The target is a DUF3168 domain-containing protein from Eggerthella lenta.

Target sequence: MIADEIMRASGIEHCYGGWYPKKAPAKPYAVVLDEATSRGADLKNLIEDHSVTVEVYTSKSQDPAVESVARALDAAGVPNDRSEPVWIESEKTYMTAFYYSLSVKKGI

Starting minibinder sequence: SRLERYQRKAEKLFKKAKAEIEAAAEGVEDEEVVEEVREQFERRHRILLEVIENGINEGKKSDKQLQKQLKRFVVVVENMVRFLEAAQ

Computed backbone of the complex, before any changes:
């Protein structure tokens, strides 16, 4: 998966599915949501569209972990939209979101 | 206001999602699993509300970004429901 390759290249602790079933790990960490939808009525040439959100949780507003994710996306050549960090009081953490989309041919 | 509109959207999504979580939880025998999912669901809701409030009040989120956060919440809930269904 492209999303998995990007997160591995970033070196940031992460999970998929958009949530941790148990207590989150120590910051910095990322929570990845990769939503795939299919298009095409002909299954022989099915295209899979991925809408990906990466939420990076950090102790600092200008944490190097955010730049590690940004560099991994840049190295993969993936255009993305990065939000400014937002403080989440209930979690005592900053959160920075990256949004990107990819289209891939499934089964080739 | 813009803030109030997004808060209402988030609360509408929360109410629907809670019903879906509770319905899926009915078939789960392991009460610790159910309570962990409920805790994480409430946590994700609180995070969404803070992202909306602080994102708007500090001018840090566009409407496009806020809509993506709302959609993200819905998809995360769907994943929580699948997790509960797998635990039945």
């Amino acid at each position: 998966m492209i999303a998995d390759e990007i997160m591995r290249a970033s070196g940031i602790e992460h999970c998929y599915g958009g949530w941790y079933p148990k207590k989150a790990p120590a910051k910095p960490y990322a929570v990845v949501l990769d939503e795939a939808t299919s298009r095409g009525a002909d299954l022989k040439n099915l295209i899979e569209d991925h809408s990906v959100t990466v939420e990076v949780y950090t102790s600092k507003s200008q944490d190097p972990a955010v730049e590690s994710v940004a560099r991994a996306l840049d190295a993969a050549g993936v255009p993305n939209d990065r939000s400014e960090p937002v403080w989440i009081e209930s979690e005592k953490t900053y959160m920075t979101a990256f949004y990107y989309s990819l289209s891939v041919k499934k089964g080739i | 206001s813009r803030l109030e509109r997004y808060q209402r959207k988030a609360e509408k999504l929360f109410k629907k999602a809670k019903a879906e979580i509770e319905a899926a939880a009915e078939g789960v025998e392991d009460e610790e699993v159910v309570e962990e999912v409920r805790e994480q669901f409430e946590r994700r809701h609180r995070i969404l509300l803070e992202v909306i409030e602080n994102g708007i009040n500090e001018g840090k989120k566009s409407d496009k970004q806020l809509q993506k956060q709302l959609k993200r919440f819905v998809v995360v809930v769907e994943n929580m429901v699948r997790f509960l269904e797998a635990a039945q």

All structures and effects on binding described here are computed by a model, not measured.

Q: In the starting binder, Gln69 hydrogen-bonds to target Glu55 and Tyr99, while Val76 rests against target Gly18 and Trp19. What does Gln69Glu + Val76Thr, both in helix 3, do?

A: The modelled interaction gets stronger, and this candidate becomes the working design. Glu69 keeps the bond to Tyr99 and also lies against it, while Thr76 retains valine's neighbors. The closer fit may outweigh repulsion from target Glu55, but neither mutation can be credited alone.

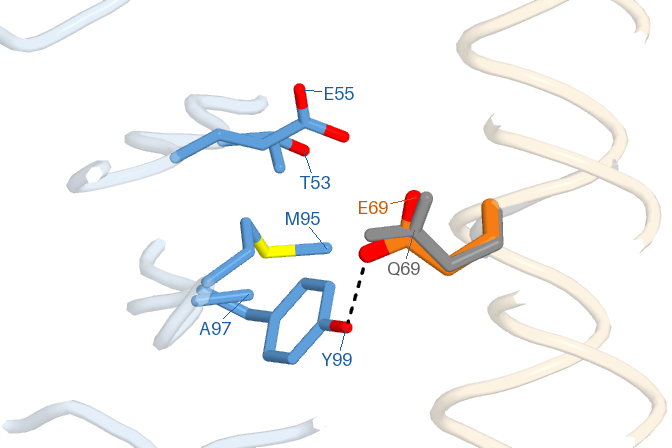
Gln69Glu near target Glu55 and Tyr99, with the old side chain gray, the new one orange and target residues blue. Each close-up shows one of several predicted models, with close polar atoms joined by dashes; only those that persist from model to model count as bonds in the text.

Q: Binder Asn79, in helix 3, hydrogen-bonds to the backbone of target Gly17. How does Asn79Met fare?

A: It is a predicted loss. Methionine touches target Gly17 and Leu33 but gives up the hydrogen bond, which seems to be worth more than the added nonpolar contact.

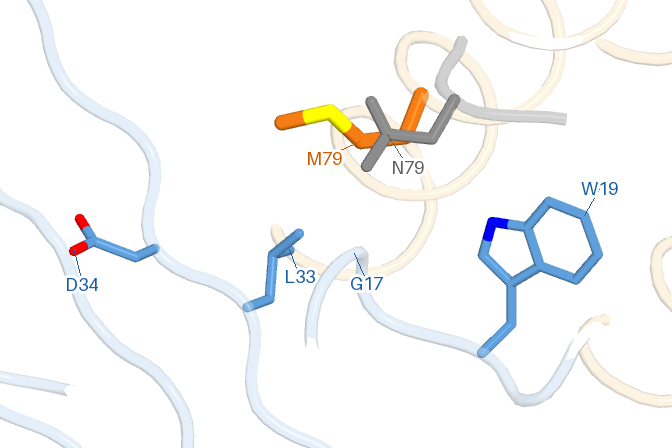
Asn79Met beside target Gly17, Trp19 and Leu33.

Q: Binder Arg44 bonds to target Glu55 and Tyr57, and Val51 grazes target Met95. Binder Lys60 meets target Glu84, Pro85 and Val86, and Gln65 hydrogen-bonds to target Asp81. What follows from Arg44His + Val51Ile + Lys60Glu + Gln65Glu?

A: This candidate is far less likely to bind, by the model. His44 settles against target Trp19 and Ile51 against Met95, but the Glu55 salt bridge and the hydrogen bonds to Tyr57, Pro85 and Asp81 disappear. Removing positive charges and adding negative ones probably suits this acidic surface poorly.

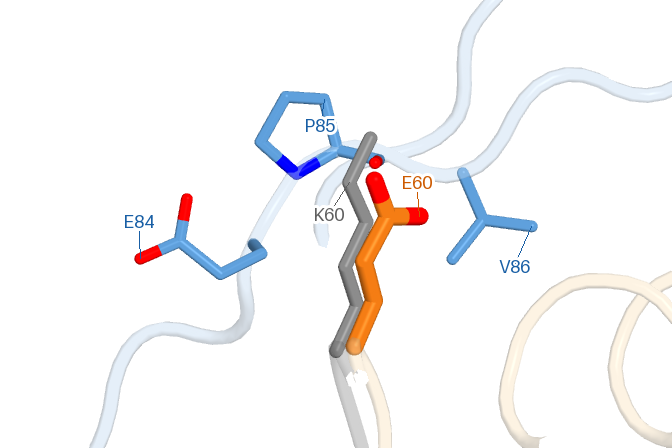
Lys60Glu beside target Glu84, Pro85 and Val86.

Q: Binder Glu36, in helix 2, touches target Pro21, and Met80, in helix 3, lies against target Trp19. What is the effect of Glu36Asp + Met80Arg?

A: The predicted effect is negative. The shorter Asp36 only brushes target Lys22. Arg80 still meets Trp19, but binder Val37 and Phe83 lose touch with it, suggesting a disturbed hydrophobic cluster around the ring.

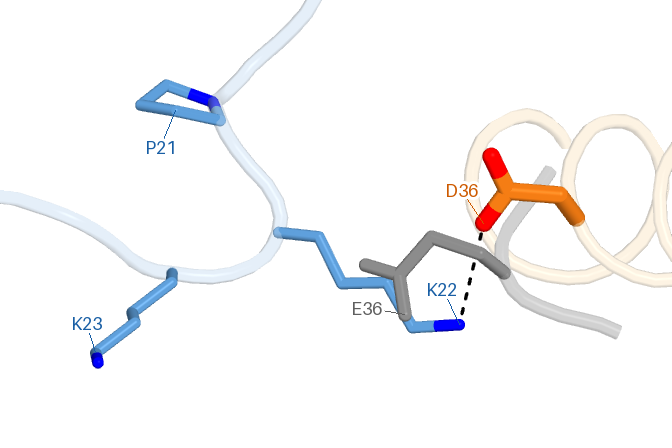
Glu36Asp near target Pro21 and Lys22.

Q: Binder Glu69 hydrogen-bonds to target Tyr99 near the like-charged Glu55, and binder Met80 contacts target Trp19. How does Glu69Ile + Met80Phe compare with the working design?

A: The modelled interaction gets much weaker. Ile69 hardly reaches Tyr99, and although Phe80 stays on Trp19, binder Val37 comes off it. Losing the hydrogen bond may cost more than relieving the repulsion saves, though the bulky phenylalanine could also contribute.

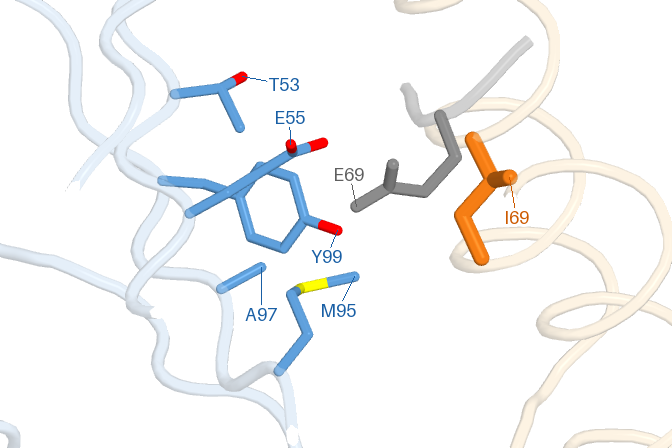
Glu69Ile near target Glu55 and Tyr99.

Q: Lys60, in a binder loop, touches target Glu84 and Val86 and bonds to the Pro85 backbone. Binder Gln65 contacts target Asp81, Ser83 and Tyr99. What happens with Lys60Pro + Gln65Leu?

A: The pair is predicted to diminish binding sharply. Pro60 has no lasting target contact, Leu65 keeps only Tyr99, and binder Lys61 loses its hydrogen bonds to Ser83 and Tyr99. Proline cannot donate a hydrogen bond and may also reshape the loop.

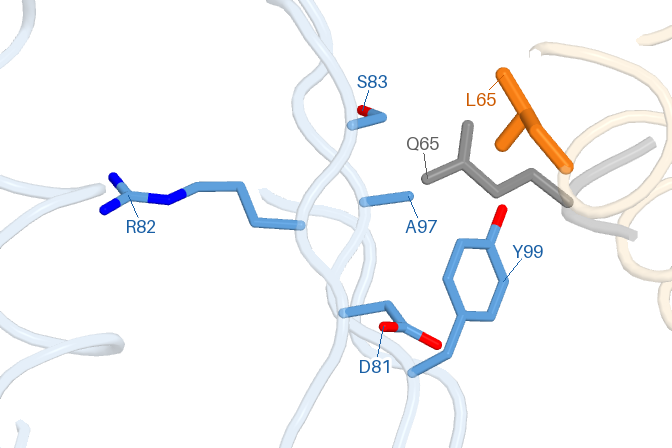
Gln65Leu among target Asp81, Ser83 and Tyr99.

Q: Binder Arg43 bonds to target Tyr29 and Glu91, and Arg46 skims target Ser90 and Glu91. Binder Lys68 and Glu69 both lean on target Tyr99. What does Arg43Asn + Arg46Pro + Lys68Phe + Glu69Asp bring?

A: It brings a large predicted loss. Phe68 and Asp69 still reach Tyr99, and Pro46 touches Ser90, but Asn43 loses arginine's hydrogen bond and salt bridge. A proline within helix 2 may also strain the backbone, although the individual effects cannot be separated.

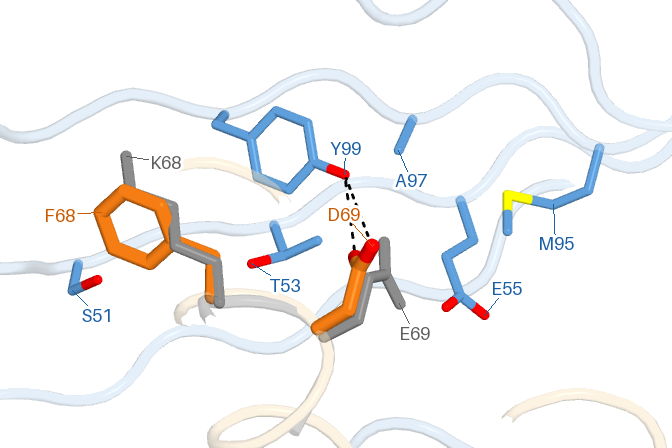
Glu69Asp and Lys68Phe near target Thr53, Glu55 and Tyr99.

Q: Binder Phe83, in helix 3, sits against target Trp19. What comes of adding a hydroxyl through Phe83Tyr?

A: Predicted binding is about the same, and the working design keeps phenylalanine. Tyr83 touches target Trp19 and Pro21, while binder Glu36 leaves Pro21. The two aromatic rings appear to do similar jobs.

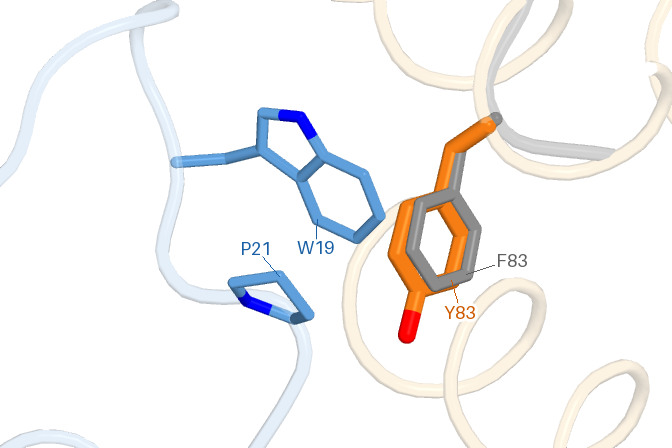
Phe83Tyr beside target Trp19 and Pro21.

Q: The binder's loop residue Lys61 hydrogen-bonds to target Ser83 and Tyr99. How does Lys61Met turn out?

A: It is predicted to boost binding and joins the working design. Met61 gives up those bonds to lie against target Val86, and binder Val51 now meets target Met95. A flexible, uncharged side chain probably suits this hydrophobic patch better than lysine does.

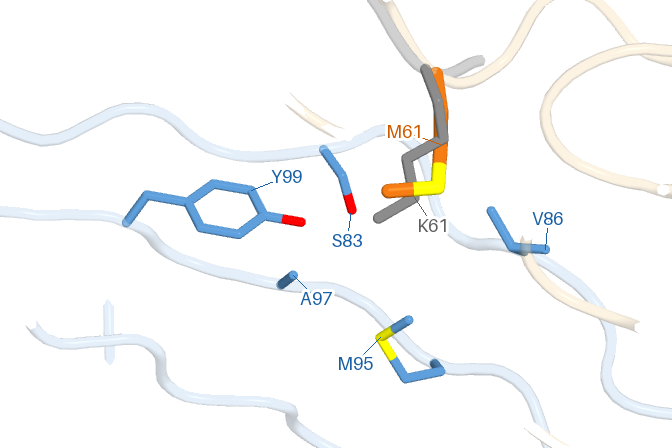
Lys61Met near target Ser83, Val86, Met95 and Tyr99.

Q: Binder Gln40 and Phe83 touch target Trp19, and Glu50 hydrogen-bonds to target Glu89 and Ser90. Binder Arg72 forms a salt bridge with target Glu55 and bonds to the backbone of Gly18 and Val31. What results from Gln40Gly + Glu50Asp + Arg72Val + Phe83Lys?

A: The candidate is more likely to bind, by the model, and all four mutations are carried forward. Asp50 preserves glutamate's contacts, Val72 rests on target Leu33 and Thr53 without arginine's bonds, and Gly40 and Lys83 scarcely reach Trp19.

Elsewhere, binder Glu36 pairs with target Lys22. Binder Arg43 and Arg44 gain bonds to the target backbone at Tyr20 and Gly18, while losing those to Tyr29, Glu91 and Tyr57. Smaller side chains may let the helices settle differently, but the contacts do not clearly explain the gain.

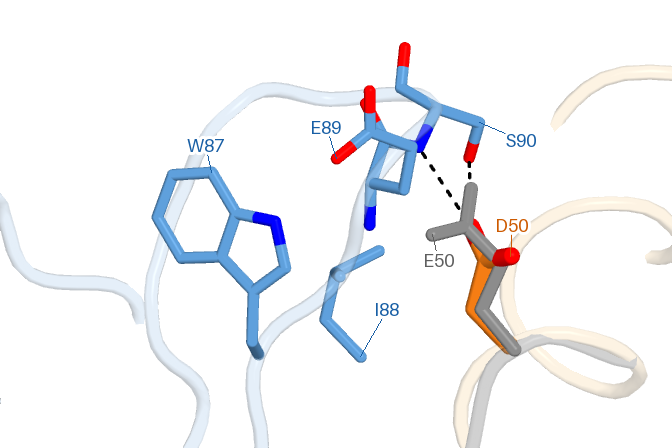
Glu50Asp beside target Ile88, Glu89 and Ser90.

Q: Binder Arg43 now bonds to the backbone of target Tyr20 and Lys22, while Arg44 holds target Gly18 and Glu55. What does Arg43Ser + Arg44Ala do?

A: The predicted effect is strongly negative. The binder adopts a different pose, with Ser43 against target Ala9 and Ala44 just grazing it. At least one of the arginines probably anchors helix 2 in place.

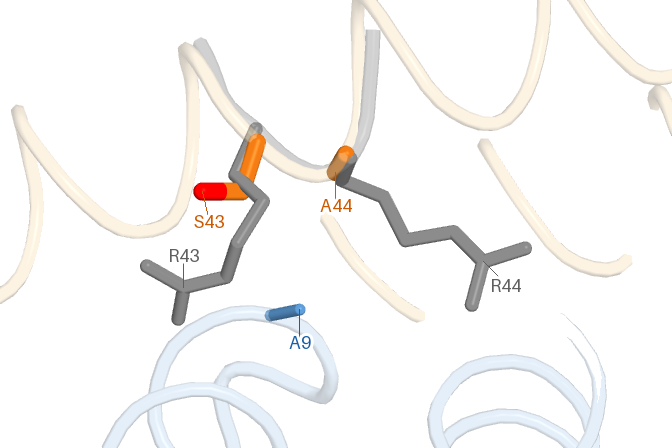
Arg43Ser + Arg44Ala near target Ala9, with the old binder laid onto the new pose.

Q: Besides making its backbone bonds, binder Arg43 touches target Glu91, while Lys83 lies at the edge of target Trp19 and Pro21. How does Arg43Lys + Lys83Arg fare?

A: The modelled interaction holds steady, and neither mutation is kept. Lys43 exchanges the backbone bonds for a salt bridge with Glu91, and Arg83 makes fuller contact with Trp19 and Pro21. These changes may offset each other or simply matter little.

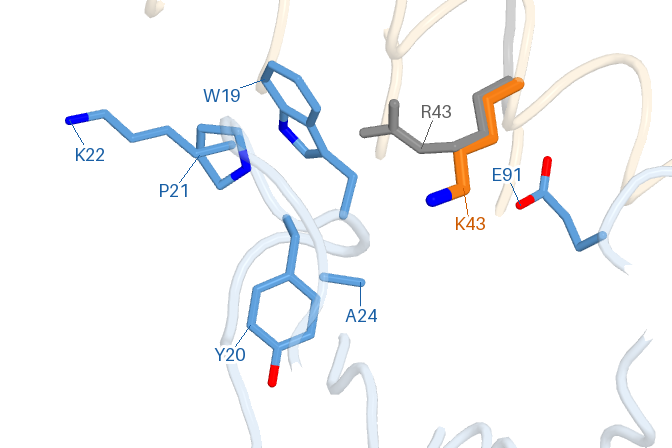
Arg43Lys near target Tyr20, Lys22 and Glu91.

Q: Binder Arg44 bonds to target Gly18 and Glu55, and Gly55, further along helix 2, brushes target Val86. What is the outcome of Arg44His + Gly55Trp?

A: A large predicted loss follows. The new tryptophan covers target Ser83, Val86 and Met95, but binder Met61 loses Val86. His44 touches target Trp19 and makes neither of arginine's bonds. Both the missing salt bridge and crowding by tryptophan are plausible causes.

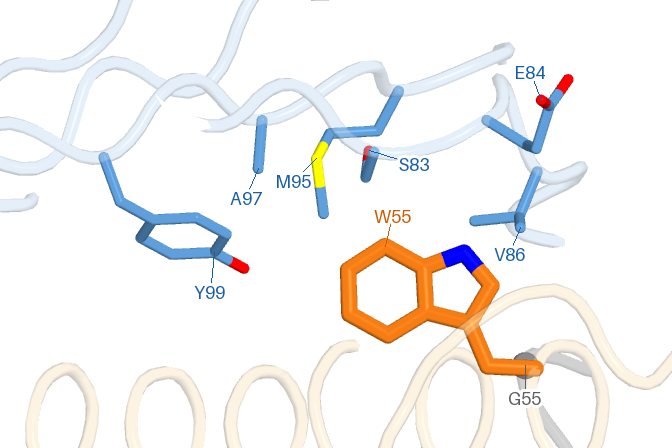
Gly55Trp among target Ser83, Val86 and Met95.

Q: Binder Val51 lightly touches target Val86, Ile88 and Met95, and Lys71, in helix 3, forms a salt bridge with target Glu35. What about Val51Ile + Lys71Asp?

A: The predicted effect is roughly neutral, so the working design stands. Ile51 fits against Met95, Asp71 has no stable partner, and binder Arg44 loses its bond to target Gly18. Better packing may balance the losses, or each may be minor.

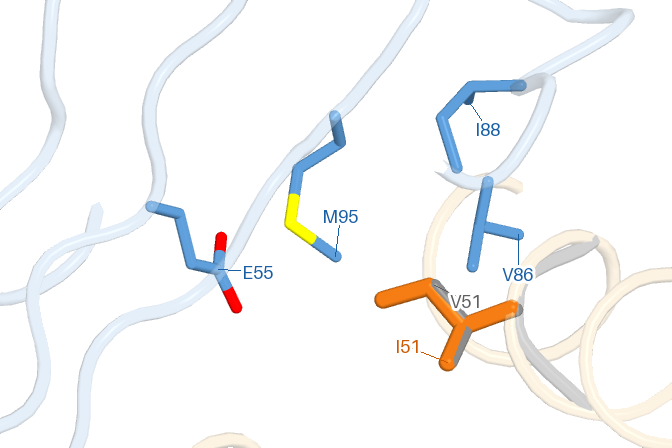
Val51Ile near target Val86, Ile88 and Met95.

Q: Binder Gln65, early in helix 3, hydrogen-bonds to target Asp81 and lies against Ser83 and Tyr99. What does Gln65Leu do alone?

A: By the model, the candidate is about as likely to bind, and it is not adopted. Leu65 keeps Ser83 and Tyr99, while binder Lys64 forms a salt bridge with Asp81, perhaps replacing the lost bond. This points toward proline as the problem in Lys60Pro + Gln65Leu, though the working design has changed since then.

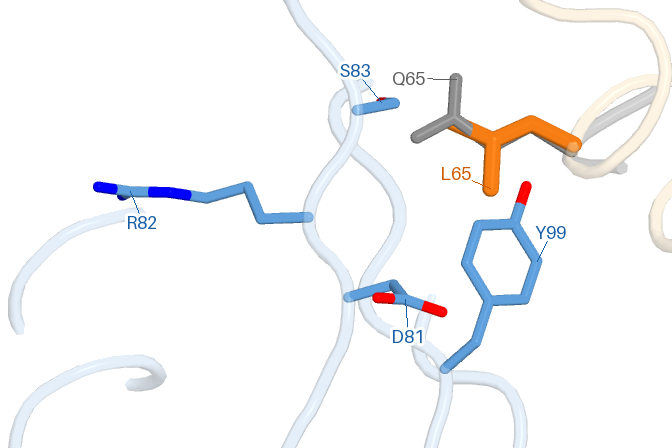
Gln65Leu beside target Asp81, Ser83 and Tyr99.

Q: Binder Arg44 donates a hydrogen bond to the target's Gly18 backbone and pairs with its Glu55. What follows from Arg44Glu?

A: The modelled interaction gets far weaker, and the binder can no longer be placed reliably on the target. There are no trustworthy new contacts to read, but a negative charge facing Glu55 would probably turn attraction into repulsion.

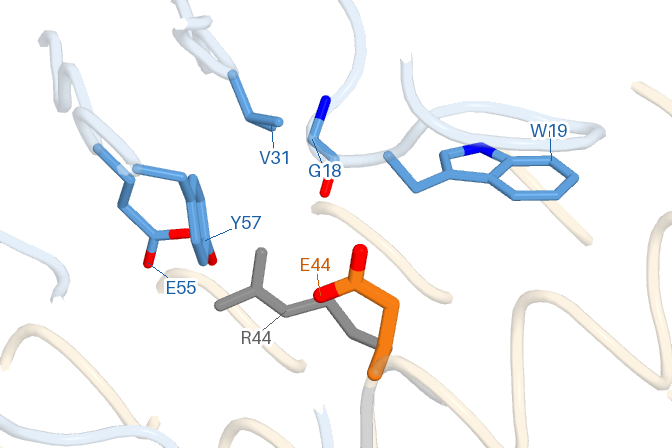
Arg44Glu near target Gly18 and Glu55, with the variant laid onto the earlier design's pose.

Q: Binder Arg43 bonds to the backbone of target Tyr20 and Lys22, and Asp50 hydrogen-bonds to target Glu89 and Ser90. How does Arg43Met + Asp50Ser compare?

A: Predicted binding hardly changes, and the working design stays. Those bonds vanish, but Met43 touches target Glu91 and Ser50 touches target Ile88. A new salt bridge from binder Arg46 to Glu91 may compensate. This tolerance suggests that Arg43Ser + Arg44Ala suffered mainly from losing Arg44.

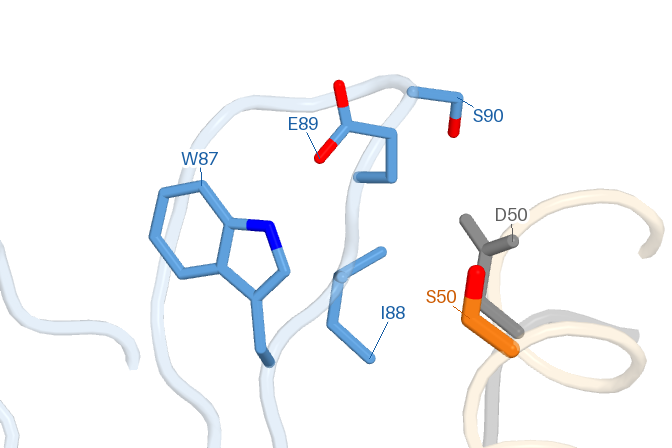
Asp50Ser beside target Ile88, Glu89 and Ser90.

The best design overall carries Gln40Gly + Glu50Asp + Lys61Met + Gln69Glu + Arg72Val + Val76Thr + Phe83Lys. It shows a large predicted gain over the start, and its interface is modelled with confidence.

Final sequence: SRLERYQRKAEKLFKKAKAEIEAAAEGVEDEEVVEEVREGFERRHRILLDVIENGINEGKMSDKQLQKELKVFVVTVENMVRKLEAAQ

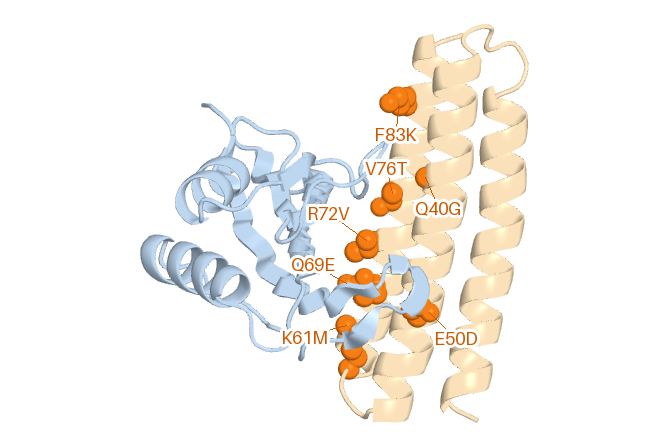
The final complex, with the target pale blue, the binder pale orange and side chains that differ from the start as orange spheres.

Against this target, the predictions most clearly favor arginine at binder position 44, facing target Glu55. Every candidate that replaces it shows a large predicted loss, though only Arg44Glu tests the position alone. They also favor binder Asn79 over methionine for its bond to the target's Gly17 backbone. Less directly, combined mutations support binder Lys60 beside target Glu84 and Pro85, and binder Glu69 against target Tyr99.

For packing, the predictions favor methionine at binder position 61, against target Val86. The best design also sets binder Val72 and Val75 on target Leu33, and surrounds target Trp19 with binder Val37, Thr76 and Met80. Binder positions 43, 50, 51, 65, 71 and 83 accept some substitutions with little predicted change, so a visible hydrogen bond or salt bridge is not always essential.

The predictions argue against an acidic residue at binder position 44. With less certainty, because these mutations come with others, they also disfavor histidine or alanine there, glutamate at 60, proline at 46 or 60, isoleucine at 69, tryptophan at 55, and arginine or phenylalanine at 80.